The starting design is a helical minibinder of 83 residues, set against a Nudix hydrolase domain-containing protein from Streptomyces.

Target sequence: MPQKTASSGRSYAAHYADVHLIVRQGDEILMGRRVESQRVFPGLFQVPAGLMEEDEPAALAAAREFAEETGATVDPADVRFVHLMHHVSTHAGDPRIAFFFEADRWHGTIGNPEPDKCEGWAWHKTAALPEPMPPYLAVAMQHIADGIPYSQYAWPSA

Starting binder sequence: MDLKDLVELVIEAVNKGERLDEVYEAIKNMSKEDFRKLRDALISFFTKEALSSPDGTDQREVMELFDKLMDIFYYLREKLGFN

Predicted structure:
């Protein structure tokens, strides 16, 4: 759980921040299926993603997660912001500010250095994305396709 | 009972807190493969619900139900040895 910080007696929002990298090749994006033994989202399709570390800019975190998860590298200068999703878990999940970036250039060969976490990475047509995937990810990808830069997921109507 | 009917039973039972013993009885003897098919069908249902209202903000109760169902499926996966 994020810890609240308060210097004035007010309770202020604390969120985890995570990053997602949509890697494009023509009309395809890179996705991988989480292994069934994973604790979170077992068997679901995902993009390269992970939590930001302390003192880590979001675009650098996206590049780092891509390298850790695929073994290929992306230049942070080629990482472009496309969407921010402010979402909340209404149960035991963590509130999140989720950054979404895109890249269409990388170096090296996309492999699978973490086979205990991912079944492998493959290219998928954006017009026929694989199922199942987490609902939030599907919503974010629809917003990105629609050119919408910001969304609120699972919040009450404002 | 076909997969679609079972999905509806599970969603309704968990939503109302009723007939949970019937849900468990239907699931406990499933193969690992059928358990995963049911889970995937539930996820696909909620993905379609989420996409039908891209704002997401009017579906808070639906997303609460999704989270609850996933917690139950994570628990049952461990209990039934379907890792």
């Amino acid at each position: 759980m994020p810890q609240k910080t308060a210097s004035s007696g007010r309770s202020y929002a604390a969120h985890y921040a995570d990053v997602h990298l949509i890697v494009r090749q023509g009309d395809e994006i890179l996705m991988g299926r989480r292994v069934e033994s994973q604790r979170v989202f077992p068997g679901l399709f995902q993009v390269p993603a992970g939590l930001m570390e302390e003192d880590e800019p979001a675009a650098l975190a996206a590049a780092r997660e891509f390298a850790e998860e695929t073994g290929a590298t992306v230049d942070p200068a080629d990482v472009r912001f496309v969407h921010l999703m402010h979402h909340v878990s209404t149960h035991a999940g963590d509130p999140r500010i989720a950054f979404f970036f895109e890249a269409d250039r990388w170096h090296g060969t996309i492999g699978n250095p973490e086979p205990d976490k991912c079944e492998g990475w493959a290219w998928h047509k954006t017009a026929a994305l694989p199922e199942p995937m987490p609902p939030y990810l599907a919503v974010a990808m629809q917003h990105i396709a629609d050119g919408i830069p910001y969304s609120q997921y699972a919040w009450p109507s404002a | 009972m076909d997969l679609k009917d079972l999905v509806e039973l599970v969603i309704e039972a968990v939503n109302k807190g009723e007939r949970l013993d019937e849900v468990y009885e239907a699931i406990k003897n499933m193969s690992k493969e059928d358990f995963r098919k049911l889970r995937d069908a539930l996820i696909s249902f909620f993905t379609k619900e989420a996409l039908s209202s891209p704002d997401g903000t009017d579906q808070r109760e639906v997303m609460e139900l999704f989270d609850k169902l996933m917690d139950i499926f994570y628990y049952l996966r461990e209990k039934l040895g379907f890792n």

The binder meets the target with its third and fourth helices. On helix 3, R36 and R39 form salt bridges with target E36, and D40 pairs with target R33. Further along, I43, T47 and L51 lie against a largely nonpolar stretch from target P132 to V139. Helix 4 runs from target Y153, A154 and P156 to the loop holding target E36 to P42.

All structures and outcomes here come from computation, so they are plausible predictions that no measurement has confirmed. Each variant is compared with the baseline, the best design up to that point.

## Variant 1: T47->S

With T47->S in helix 3, predicted binding is reduced, and the baseline stands. Serine keeps threonine's hydrogen bond to the backbone of target M133, and helix 4 even gains contacts. The missing methyl group may help fill space or orient the hydroxyl, but the contacts do not explain the loss.

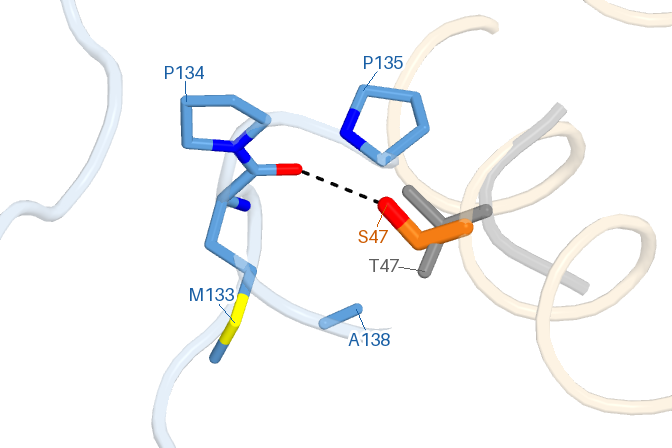
T47->S near target M133 and P135, with the old side chain gray, the new one orange and target residues blue. Throughout, dashed lines are the polar contacts of just the one model drawn; the text counts only contacts that most of the models share.

## Variant 2: M63->E

M63->E in helix 4 is predicted to boost binding. Like methionine, glutamate rests against target Y153 and A154, but it adds a hydrogen bond to Y153. A polar partner for the tyrosine probably accounts for the gain, and E63 joins the baseline.

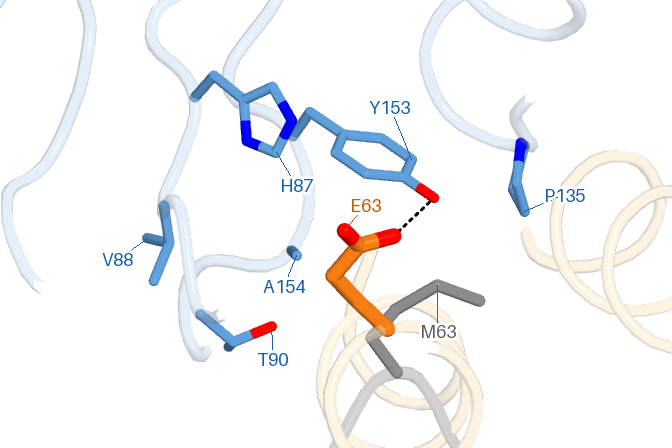
M63->E beside target H87, Y153 and A154.

## Variant 3: S44->T and D67->G

Combining S44->T with D67->G leaves predicted binding essentially unchanged, so neither is adopted. Binder position 44 trades a hydrogen bond to target E131 for packing against it. In helix 4, glycine gives up aspartate's hydrogen bond to target H91 and only grazes target T90. The mutations could each be neutral or could cancel.

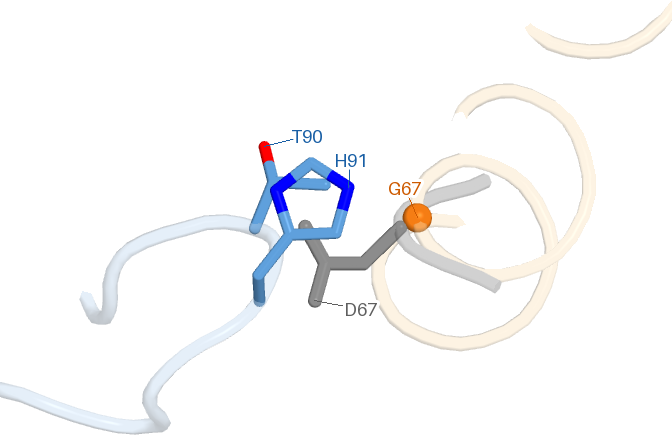
D67->G next to target T90 and H91.

## Variant 4: T57->A and R60->Y

With T57->A and R60->Y in helix 4, the modelled interaction gets stronger, and both carry forward. Alanine loses a hydrogen bond to target S157 and leans on target P156 instead. Tyrosine retains arginine's contacts with target A154 and P156 while reaching target V88 and T90. Its broad ring plausibly suits these loops, although the mutations' shares cannot be separated.

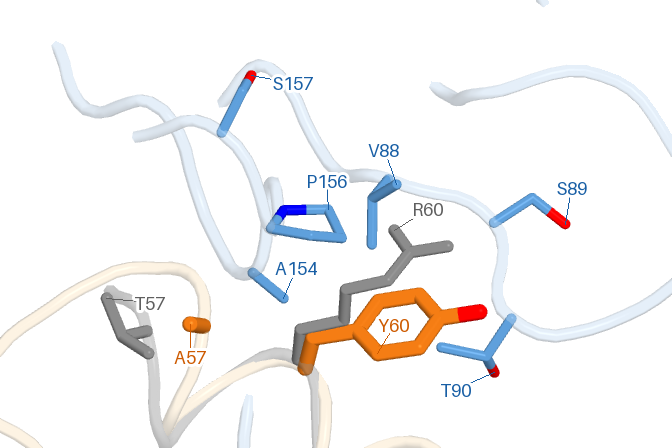
R60->Y and T57->A among target V88, T90, A154, P156 and S157.

## Variant 5: S44->T and E64->R

S44->T paired with E64->R is superior by the score and becomes the baseline. Threonine again swaps the hydrogen bond to target E131 for packing, while binder position 64 only brushes target T90 before and after. These contacts offer little explanation, and neither mutation can be credited alone.

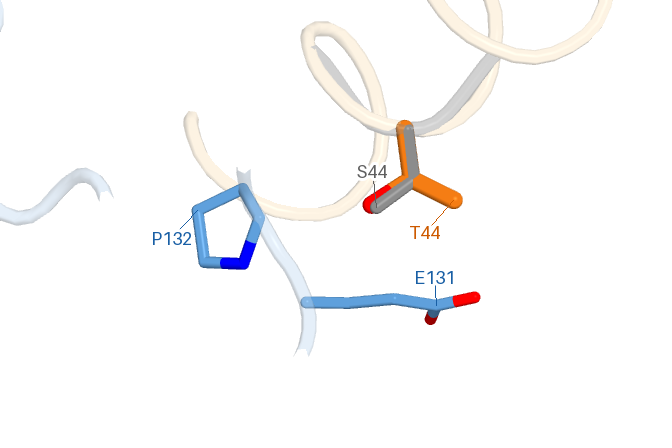
S44->T beside target E131 and P132.

## Variant 6: Q59->I

Q59->I in helix 4 is predicted to diminish binding and is dropped. Isoleucine still touches target Y153 and A154, but its side chain cannot make glutamine's hydrogen bond to the A154 backbone. Binder Y60 also shifts from target V88 and T90 toward W155. Either loss could matter.

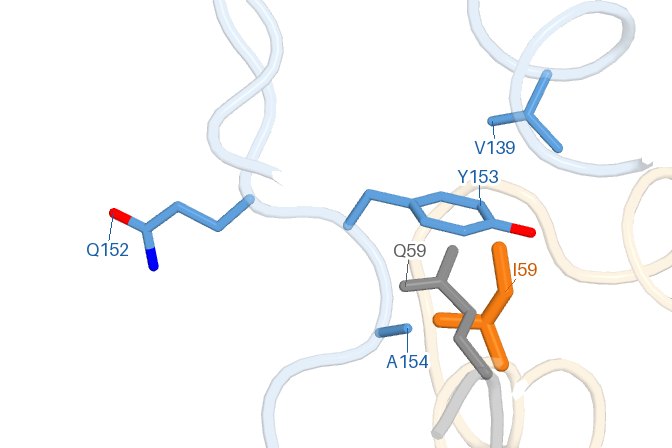
Q59->I facing target Y153 and A154.

## Variant 7: E63->L and N83->Q

After E63->L and N83->Q, the modelled interaction gets weaker, and neither is kept. Leucine sits against target H87 and A154 without glutamate's hydrogen bond to target Y153. The binder's terminal residue hardly reaches the target either way. The lost bond is the likelier cause, consistent with variant 2.

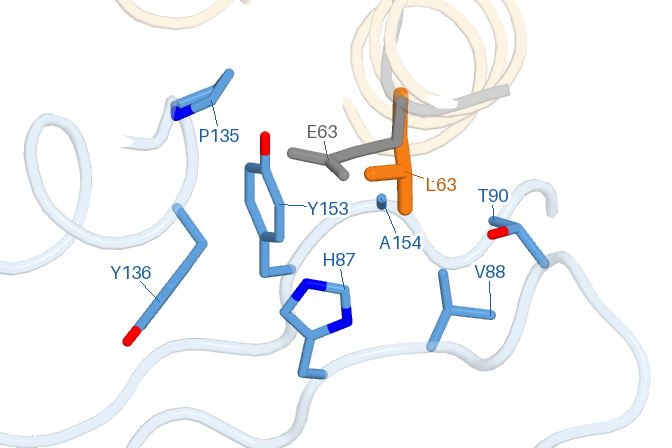
E63->L amid target H87, Y153 and A154.

## Variant 8: T44->N and F82->L

The variant with T44->N and F82->L is inferior by the score and is set aside. Asparagine keeps the contact with target E131, adds a hydrogen bond to it and reaches target P132. Binder loop position 82 has no lasting target contact in either form. The added contacts leave the decline unexplained.

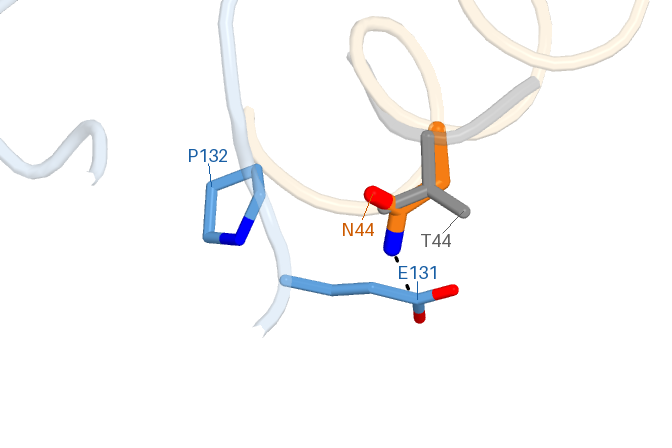
T44->N against target E131 and P132.

## Variant 9: D40->W and Y60->Q

With D40->W and Y60->Q, predicted binding is greatly reduced, and the baseline holds. The binder can no longer be placed reliably, so its new contacts are unknown. Tryptophan cannot replace the salt bridge to target R33, and glutamine lacks the ring that spans target V88, T90, A154 and P156. Either change, or both, could be responsible.

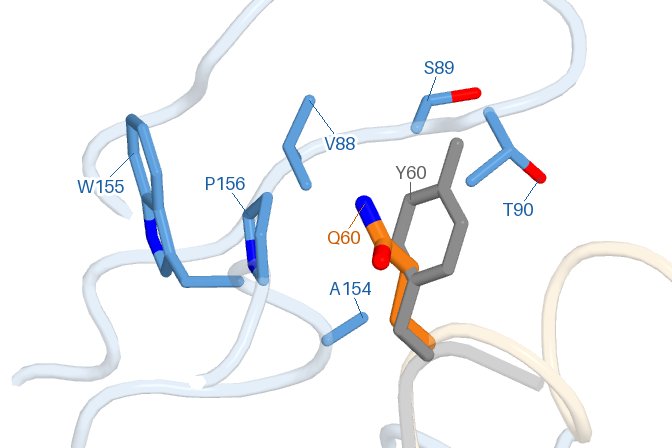
Y60->Q with target V88, T90, A154 and P156.

## Variant 10: Y74->M

Y74->M in helix 4 leaves predicted binding about the same, and tyrosine stays. The ring lies against target R39, whereas methionine only skims target R39 and P42. Binder R77 also loses its hydrogen bond to the target Q38 backbone, suggesting that these contacts contribute little.

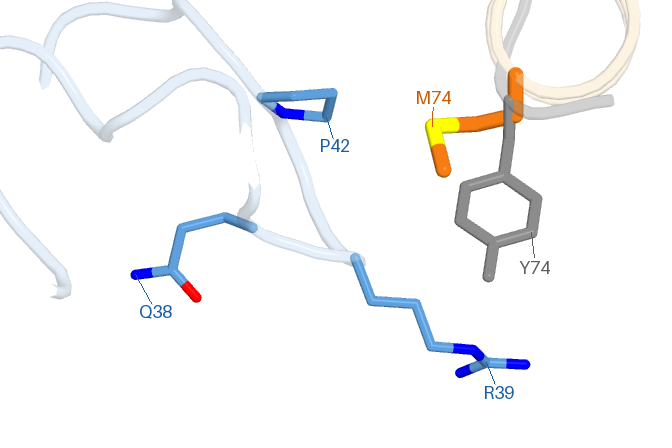
Y74->M near target Q38, R39 and P42.

## Variant 11: R36->G and D67->N

R36->G with D67->N makes the modelled interaction much weaker, and both are discarded. Glycine removes the salt bridge and packing with target E36 and may loosen helix 3. Asparagine keeps aspartate's hydrogen bond to target T90 but now touches target H91 without bonding to it. Losing arginine looks more disruptive, though it is not tested alone.

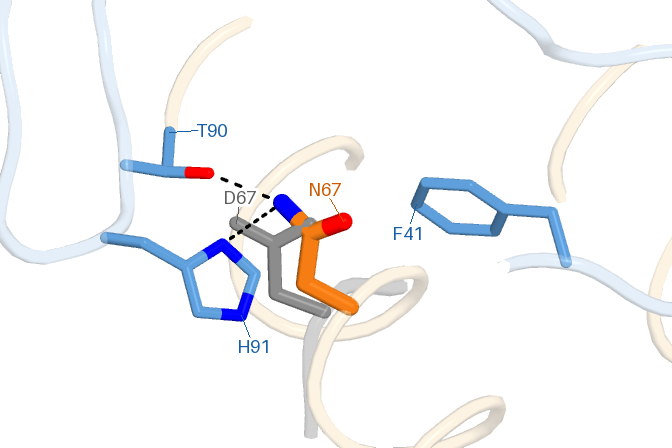
D67->N beside target F41, T90 and H91.

## Variant 12: L42->A and I43->V

With L42->A and I43->V in helix 3, predicted binding is improved, and both enter the baseline. Binder position 42 makes no consistent target contact before or after, and valine covers target L44 and P132 as isoleucine does. Binder R36 gains a salt bridge to target E119 and settles against target R33 despite their like charges. The smaller side chains may let the helix seat differently.

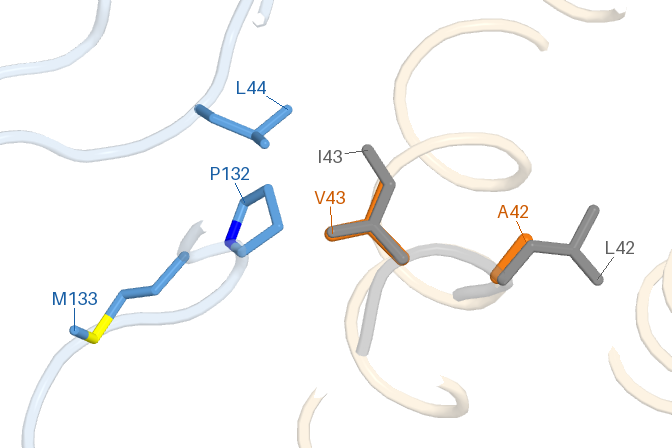
I43->V and L42->A with target L44, P132 and M133.

## Variant 13: D71->S

D71->S in helix 4 comes out about level by the score and is not retained. Neither side chain engages the target steadily, which probably explains the tolerance.

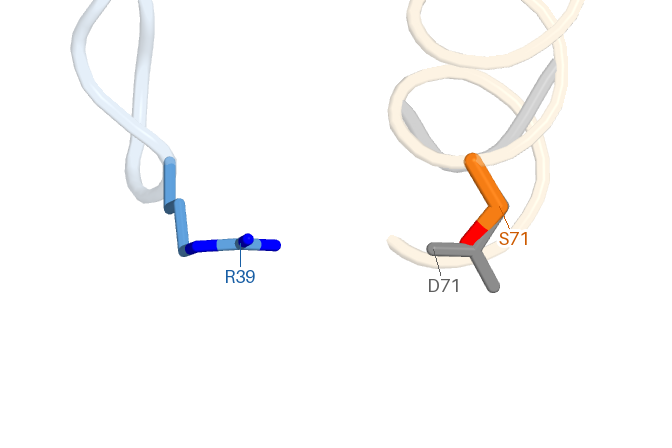
D71->S shown with target R39.

## Variant 14: D40->M and A50->N

Together, D40->M and A50->N in helix 3 are predicted to diminish binding sharply, leaving the baseline in place. Methionine still meets target P132 but forfeits the salt bridge to target R33, and asparagine loses alanine's contact with target P135. Binder R39 also loses its hydrogen bond to the target P42 backbone. As in variant 9, removing D40 is a suspected cause, confounded by a second mutation.

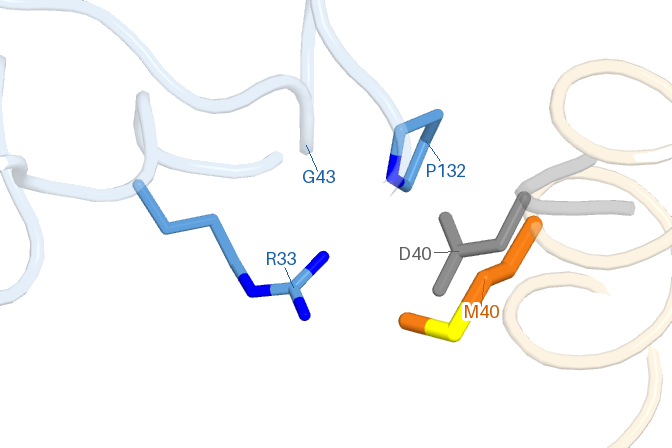
D40->M near target R33, G43 and P132.

## Variant 15: Q59->V and D67->G

Q59->V plus D67->G weakens the modelled interaction, so neither carries forward. Valine stays against target Y153 and A154 but lacks the hydrogen bond to the A154 backbone, echoing variant 6. Glycine exchanges aspartate's bond to target T90 for one from its own backbone to target H91. Losing glutamine plausibly contributes, and glycine may too.

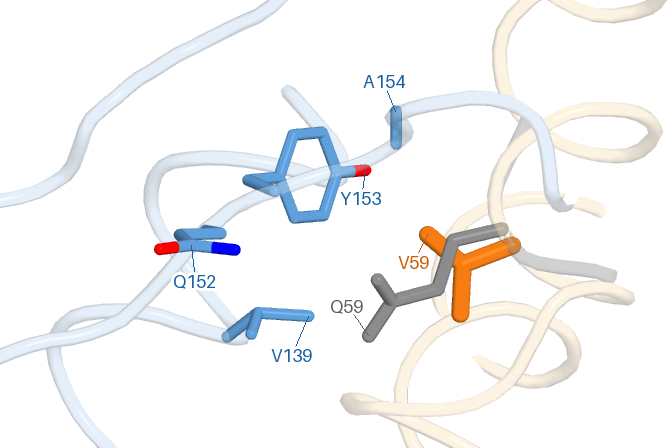
Q59->V facing target Y153 and A154.

## The resulting design

The best design is variant 12, which carries L42->A, I43->V, S44->T, T57->A, R60->Y, M63->E and E64->R. Its predicted binding is far better than that of the start, and its interface is modelled with confidence.

Final binder sequence: MDLKDLVELVIEAVNKGERLDEVYEAIKNMSKEDFRKLRDAAVTFFTKEALSSPDGADQYEVERLFDKLMDIFYYLREKLGFN

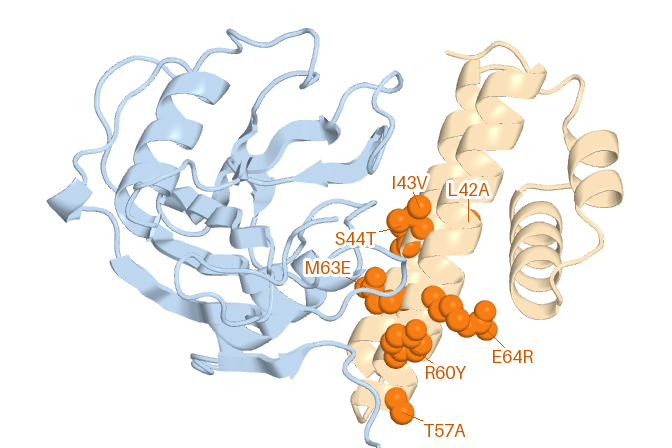
The final complex, with the target pale blue, the binder pale orange and side chains that differ from the start as orange spheres.

## What the target wants

On binder helix 3, the predictions favor complementary charges followed by compact side chains. R36 pairs with target E36 and E119, and D40 with target R33, though the evidence for both comes from double mutations. Binder V43, T47, A50 and L51 cover the adjoining nonpolar surface, with threonine preferred to serine at 47.

On binder helix 4, they favor side chains that both pack and hydrogen-bond: glutamine at 59 for the target A154 backbone, and glutamate at 63 for target Y153. Single mutations support both. Tyrosine at 60, favored together with alanine at 57, spans the loops holding target V88 and P156.

Binder positions 71 and 74 tolerate the substitutions tried. The predictions argue against purely nonpolar side chains at 59 or 63, and the largest predicted losses all accompany removal of the charge at 36 or 40.